User: The target is a YtkA-like domain-containing protein: MKYKVCTVVALALMFTSCGGGSGSPRDGVHNRGGANAFNTSLVAEDVIADVTVEPARVGEVIIHMEFAPPGGKLEQVESVTGNLVPSDPSLSVLVLWFEKSGVNHFHYDVSVPTPGEWTLEFDAVLADGTAALYTTKVNFDS

The starting minibinder is: SKEELKERVLELFRRIAKDYPEMYEEFEEALNSKPVSEEALQWLINLFEDFEENLEEYRKDFDRSLGSLYRIAMAKIEIDSEKQQ

A model of the two together, with the target as the first chain:
């Protein structure tokens, strides 16, 4: 199992609720995913995956992924597939068939049926055939 | 040199984030306050040059793309600095 939380305290650089700075340039860029967005950076096989889940709540959700390969020069992830796994084992796993929508950018629209903690698992197949496996927990508000 | 690489990194990000000066300032502070290797600096140069080479595509959803770029860059700095401790 390989994952690292790299949205480290860089997230602590967000001017969160003091963001009554709704007019702040920092909040503008950081909050473009919306106040309900979940962001994290994960590392596997020396490839950083920046993950955004917006909104991070029940209902219609978009999951975005941007990949930064080692050396900054591997420009392609060939495919990404994943699962959104509920904490309640009686609920169904949601299979995520990510679609490429830009340079190293993937997304998928999914309907999340219940709130709470879900596990996002995904693997990215790189151009050289390497599979990078990632996992993170995402909390979906009601 | 490391200083030259760092100057190049900052030049690139200042240009990319020209409309977001506070983001640049936070990045500059982070880059200058942590022990960052030459390898990480070159990685950042490659990342930012790639972003600029594909700017037309990123412009379609620029704020999201820039936010992601910033978070990736900050993550690289943090990861690299922890390896050196």
């Amino acid at each position: 199992m390989k994952y690292k939380v790299c949205t480290v305290v860089a997230l602590a650089l967000m001017f969160t609720s003091c963001g009554g700075g709704s007019g702040s340039p920092r909040d503008g860029v950081h909050n473009r995913g919306g106040a309900n967005a979940f962001n994290t950076s994960l590392v596997a096989e020396d490839v950083i995956a920046d993950v955004t889940v917006e909104p991070a709540r029940v209902g219609e959700v978009i999951i975005h992924m941007e990949f930064a390969p080692p050396g900054g020069k591997l420009e392609q992830v060939e495919s990404v597939t994943g699962n959104l796994v509920p904490s309640d084992p009686s609920l169904s796993v949601l299979v995520l068939w990510f679609e490429k929508s830009g340079v190293n950018h993937f997304h998928y629209d999914v309907s999340v049926p219940t709130p709470g903690e879900w596990t996002l698992e995904f693997d990215a197949v790189l151009a050289d055939g390497t599979a990078a496996l990632y996992t993170t927990k995402v909390n979906f508000d009601s | 040199s490391k200083e030259e690489l760092k100057e190049r990194v900052l030049e690139l990000f200042r240009r990319i984030a020209k409309d977001y000066p506070e983001m640049y300032e936070e990045f500059e502070e982070a880059l200058n306050s942590k022990p960052v290797s030459e390898e990480a600096l070159q990685w950042l140069i490659n990342l930012f040059e790639d972003f600029e080479e594909n700017l037309e595509e990123y412009r379609k959803d620029f704020d999201r793309s820039l936010g992601s770029l910033y978070r990736i860059a900050m993550a690289k700095i943090e990861i690299d600095s922890e390896k050196q401790q």

Advisor: All structures and outcomes here are computed predictions, so real binding may differ.

User: What do the binder substitutions W43Y and R64L do?

Advisor: W43 rests against target I48, A68, G71 and G72 and hydrogen-bonds to P69's backbone; R64 contacts target H64 and H105 and salt-bridges E66. The mutant ranks far worse. Y43 keeps the glycine contacts but misses target I48, while L64 retains only target H64. Either loss could matter. The start remains the running best.

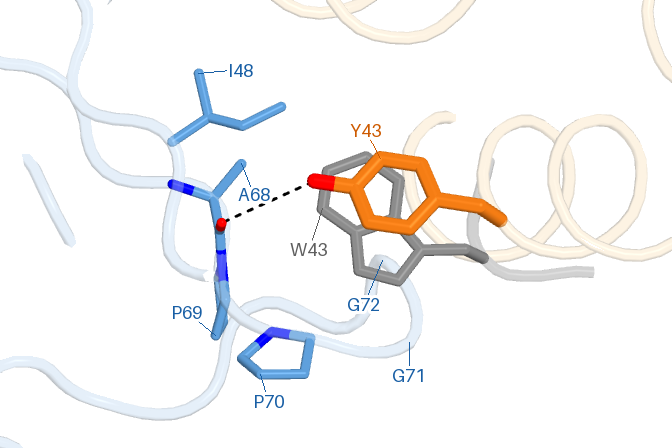
W43Y beside target I48 and A68 to G72, with the old side chain gray, the new orange and the target blue. Each close-up shows one of several predicted models, with close polar atoms joined by dashes; the text goes by what most predictions agree on, which may be fewer bonds.

User: What about S68R and R71K?

Advisor: S68 hydrogen-bonds to target D50; R71 salt-bridges that aspartate and contacts target N39 and T52. This pair ranks far worse, and no reliable pose emerges. Positive charge alone seems insufficient here.

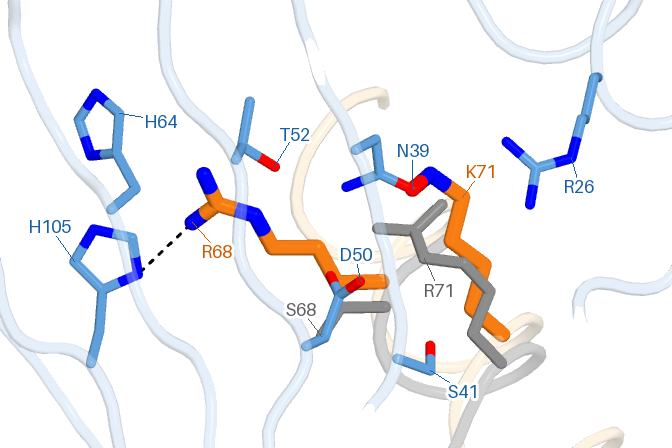
S68R and R71K near target N39, D50 and T52.

User: And E22K with L66G?

Advisor: E22 has no lasting contact, while L66 lies against target V29. The result ranks far worse. K22 grazes target G21, G66 loses contact, and the binder shifts. Glycine may both remove packing and loosen helix 4.

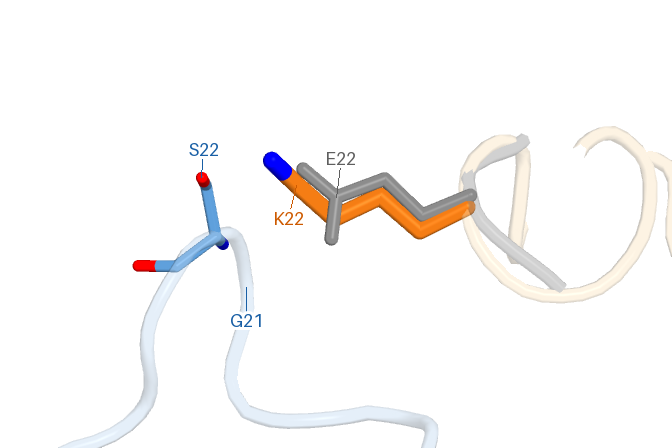
E22K near target G21 and S22, with the old binder overlaid on the new pose.

User: How do Y20R and S68F fare?

Advisor: Y20 touches target V29 and R32, and S68 bonds to target D50. The mutant ranks far worse. In a shifted pose, R20 meets target P25 and F68 covers target D50 and E66, acids that probably prefer polar partners.

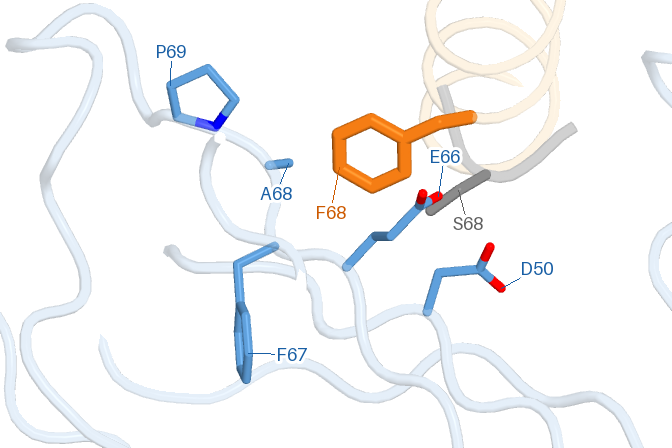
S68F beside target D50 and E66.

User: What happens with R64Q and L66H?

Advisor: R64 pairs with target E66, and L66 touches target V29. Replacing them ranks far worse. The binder moves, Q64 meets target R32, and H66 finds no steady partner. Losing both charge pairing and nonpolar packing may be responsible.

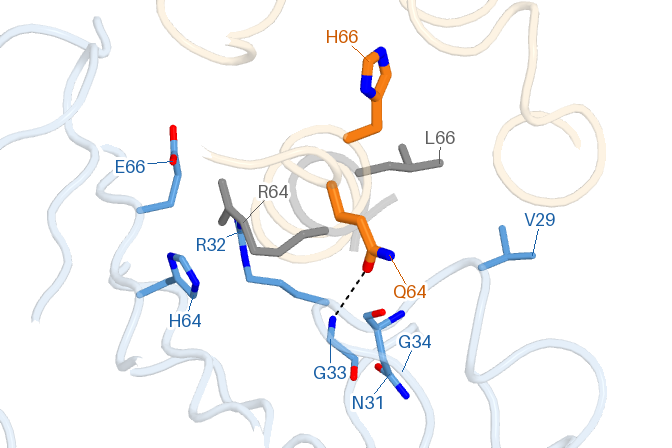
R64Q and L66H near target V29, R32 and E66.

User: And R71M with A75S?

Advisor: R71 salt-bridges target D50, while A75 grazes target S41. This ranks far worse. S75 gains a hydrogen bond to target S41, but neutral M71 only brushes target D50, and R64 switches from target E66 to E54. The disrupted charge network probably outweighs the gain.

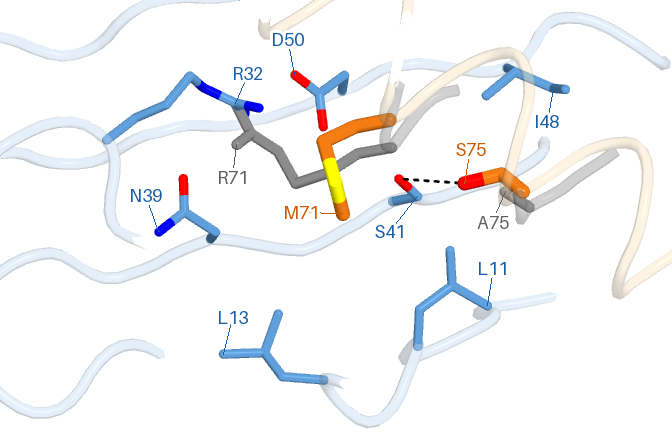
R71M and A75S near target S41, I48 and D50.

User: What do M23F and N46T change?

Advisor: M23 touches target V29; N46 bonds to target G71's backbone and touches G72. The mutant ranks about the same and is not kept. The pose shifts, with F23 against target R26 and T46 along target G71 to K73, so new packing may offset lost bonds.

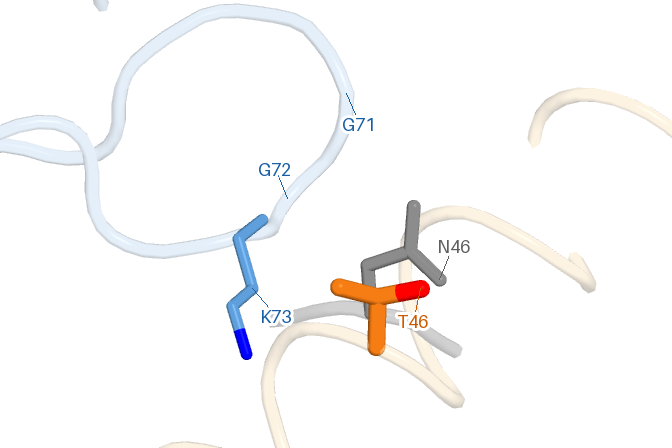
N46T beside target G71, G72 and K73.

User: How about R64Q with L66Y?

Advisor: R64 contacts target H64, E66 and H105, and L66 contacts target V29. The combination ranks far worse. Q64 hydrogen-bonds to target R32, and Y66 makes no lasting contact. Those neutral bonds apparently cannot replace what is lost.

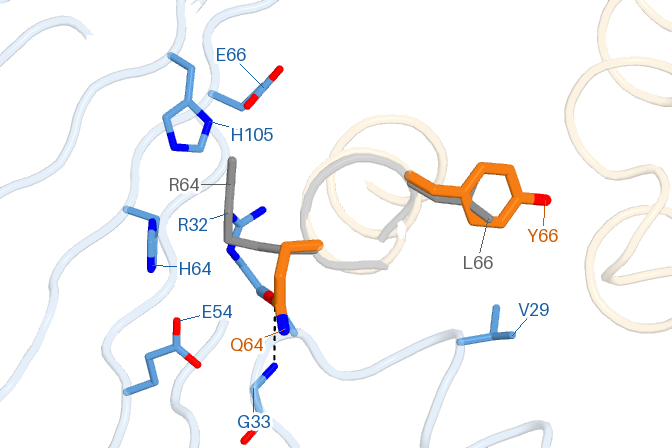
R64Q and L66Y near target V29, R32 and E66.

User: And R64L with L66D?

Advisor: Again the old residues engage target E66 and V29, respectively, and the mutant ranks far worse. The binder shifts, L64 has no steady partner, and D66 sits near target E54, where like charges probably repel.

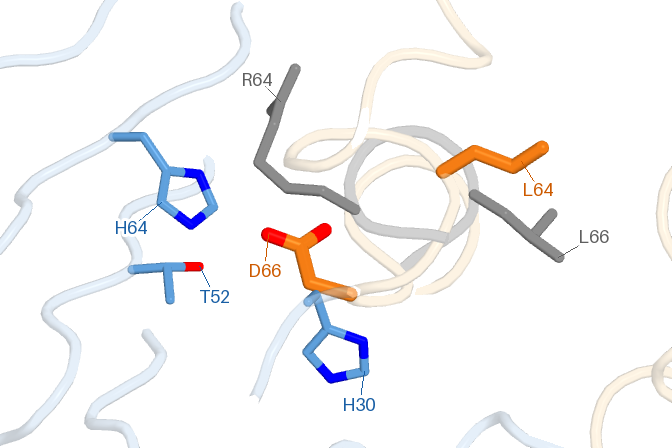
R64L and L66D near target H30, T52 and H64, with the old binder overlaid on the new pose.

User: What about E26A and R64K?

Advisor: Binder E26 leans on target R26, while R64 pairs with target E66. This mutant ranks far worse. A26 loses contact, and K64 pairs with target E54 in an altered pose. Arginine's broad bonding group may matter beyond its charge, though neither substitution is isolated.

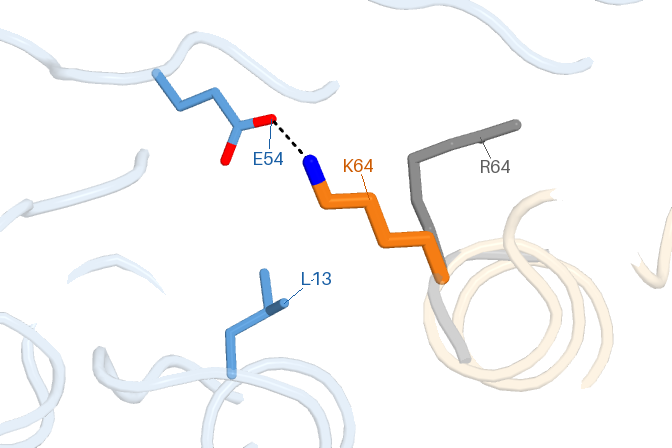
R64K near target L13 and E54, with the old binder overlaid on the new pose.

User: What do Y58R and S65H do?

Advisor: Y58 rests on target V103, and S65 hardly reaches target E66. The mutant ranks better and becomes the running best. R58 hydrogen-bonds to target V103's backbone; H65 bonds to target E66 and takes over R64's packing against target H105. Both added polar contacts may help.

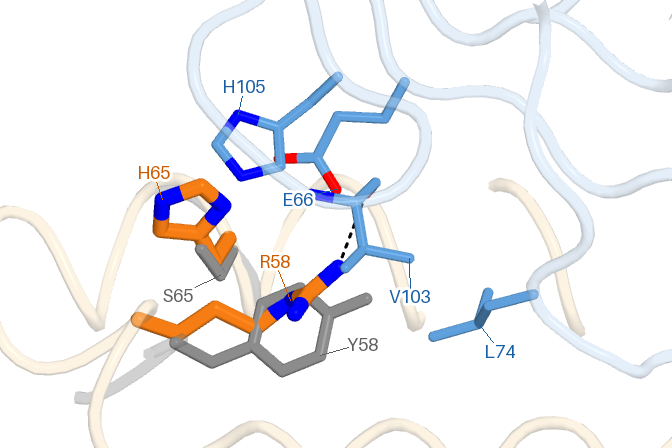
Y58R and S65H beside target E66, V103 and H105.

User: On that background, what about W43T and R58L?

Advisor: W43 spans target I48, A68, G71 and G72, and R58 bonds to target V103. The pair ranks far worse, with no dependable placement. Threonine probably covers too little surface, and leucine's side chain cannot hydrogen-bond.

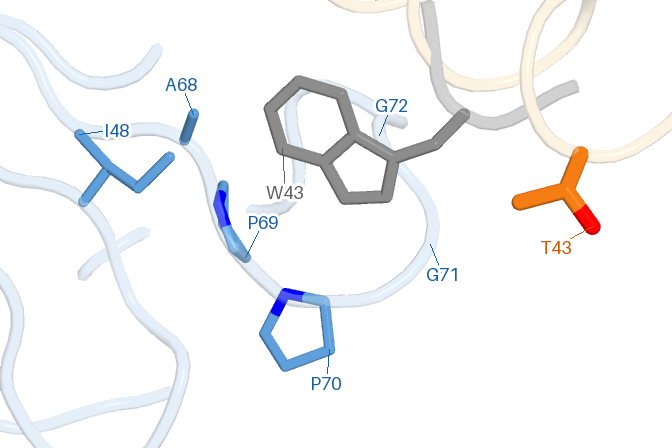
W43T near target I48 and A68 to G72, with the mutant overlaid on the earlier pose.

User: And Y20L with I72Y?

Advisor: Y20 now touches target R32, while I72 nestles among target I48, D50, E66 and A68. This ranks far worse. The pose is too uncertain to supply an explanation, though tyrosine may crowd isoleucine's site.

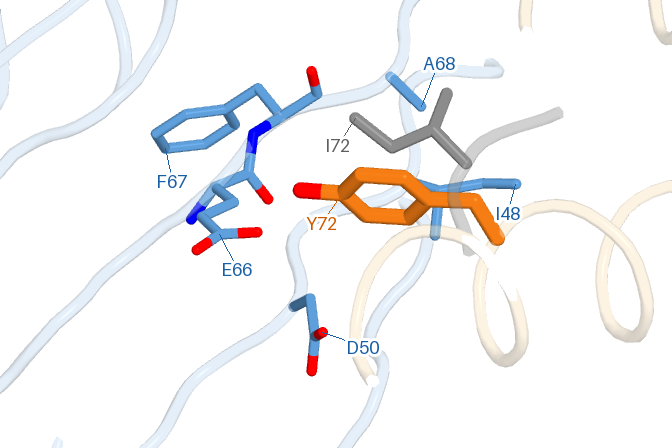
I72Y among target I48, D50, E66 and A68.

User: How do Y20F and R64H compare?

Advisor: Y20 meets target R32, and R64 bonds to target H64 and E66. The mutant ranks worse. The binder shifts, F20 loses contact, and the new histidine touches target T52. Being shorter and mostly neutral, it probably cannot sustain the salt bridge.

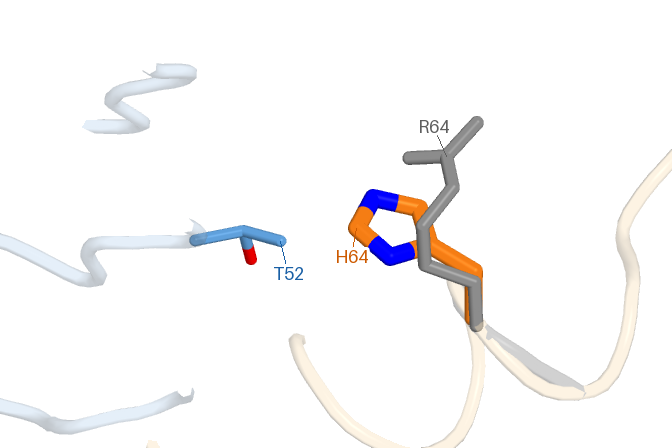
R64H near target T52, with the old binder overlaid on the new pose.

User: What happens with E26W and H65S?

Advisor: E26 now salt-bridges target R26 and bonds to H30; H65 engages target E66 and H105. Together the substitutions rank worse. In a changed pose, W26 lies on target V29 and S65 only grazes target E66, suggesting that the lost polar contacts matter.

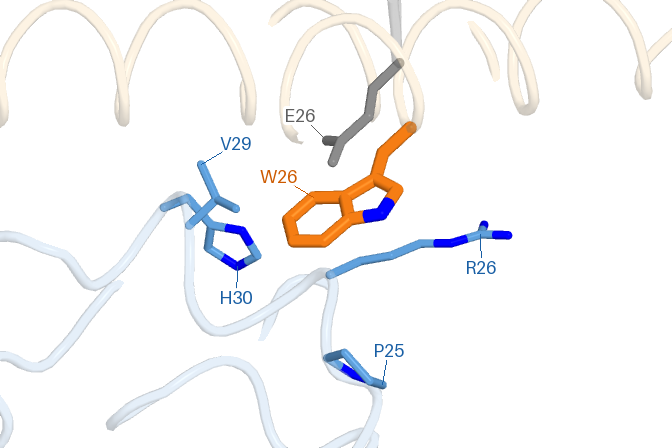
E26W near target R26, V29 and H30.

User: And E26Q with I79E?

Advisor: E26 pairs with target R26, and I79 touches target V43 and I48. The result ranks far worse. Q26 merely brushes target H30, while E79 approaches target D46. The mutant likely trades a salt bridge and nonpolar packing for repulsion.

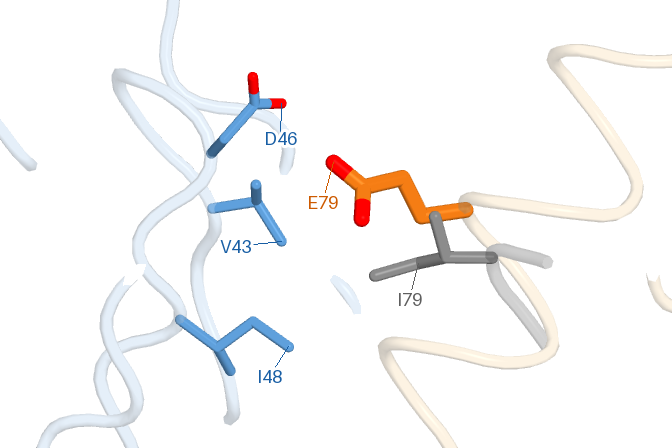
I79E near target V43, D46 and I48.

User: What about D63S and A75K?

Advisor: D63 touches target R32, and A75 touches target I48. This mutant ranks better, becoming the running best. S63 only skims target V29, but K75 stretches across target S41, V43 and I48. Lysine's long hydrocarbon stem may improve packing, although D63S could also contribute.

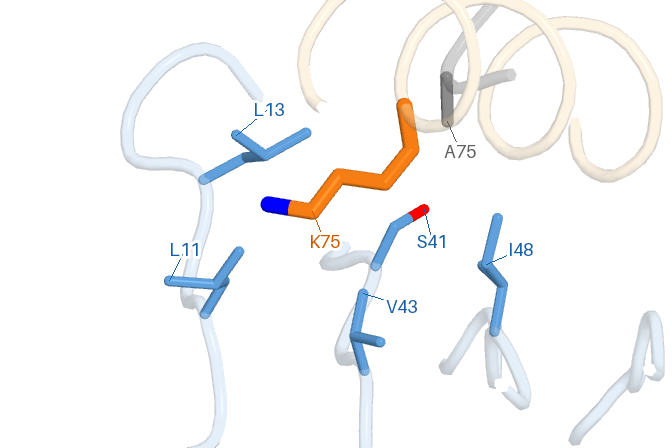
A75K beside target S41, V43 and I48.

User: How do L47A and D50S fare?

Advisor: L47 shares a backbone hydrogen bond with target G72, and binder D50 bonds to target L74's backbone. The ranking is essentially unchanged, so neither is kept. A47 still touches target G72, and S50 preserves the bond to target L74, suggesting that smaller residues suffice.

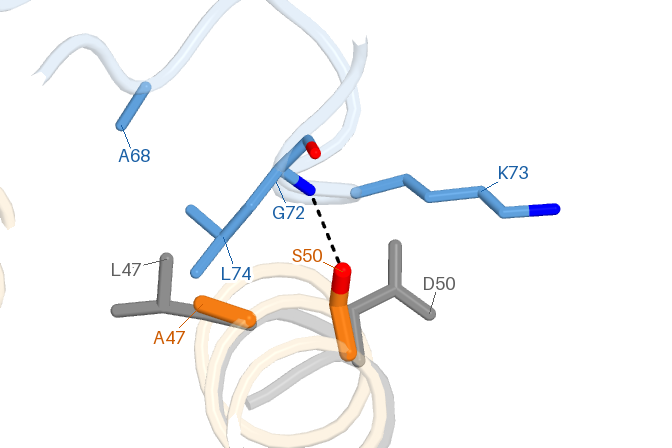
L47A and D50S near target G72, K73 and L74.

User: Which design is best overall?

Advisor: The one carrying Y58R, D63S, S65H and A75K, which ranks far better than the start and has a confidently predicted interface: SKEELKERVLELFRRIAKDYPEMYEEFEEALNSKPVSEEALQWLINLFEDFEENLEERRKDFSRHLGSLYRIAMKKIEIDSEKQQ

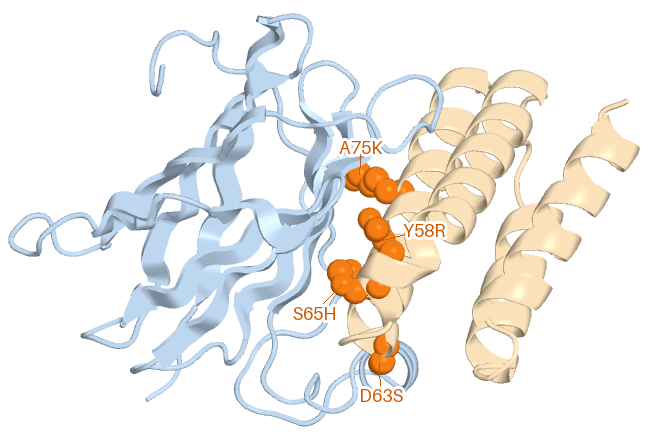
The final complex, with the target pale blue, the binder pale orange and side chains changed from the start as orange spheres.

User: What does this target want from a binder?

Advisor: The predictions favor a helix 4 that complements the target's acidic strands: arginines at 64 and 71 for target E66 and D50, supported by histidine at 65 and a small polar residue at 68. Alongside, they favor I72, K75 and I79 covering the patch around target V43 and I48.

On helix 3, they favor tryptophan at 43 and hydrogen-bonding side chains at 50 and 58 facing target loop backbones. Binder Y20 and M23 cover target V29. Positions 23, 46, 47 and 50 tolerate the replacements tried.

Because substitutions come in pairs, individual blame is uncertain. Still, the predictions disfavor replacing arginine 64 or 71, even with lysine, shrinking W43, enlarging 68 or 72, giving up Y20, E26 or L66, and placing acids near target D46 or E54.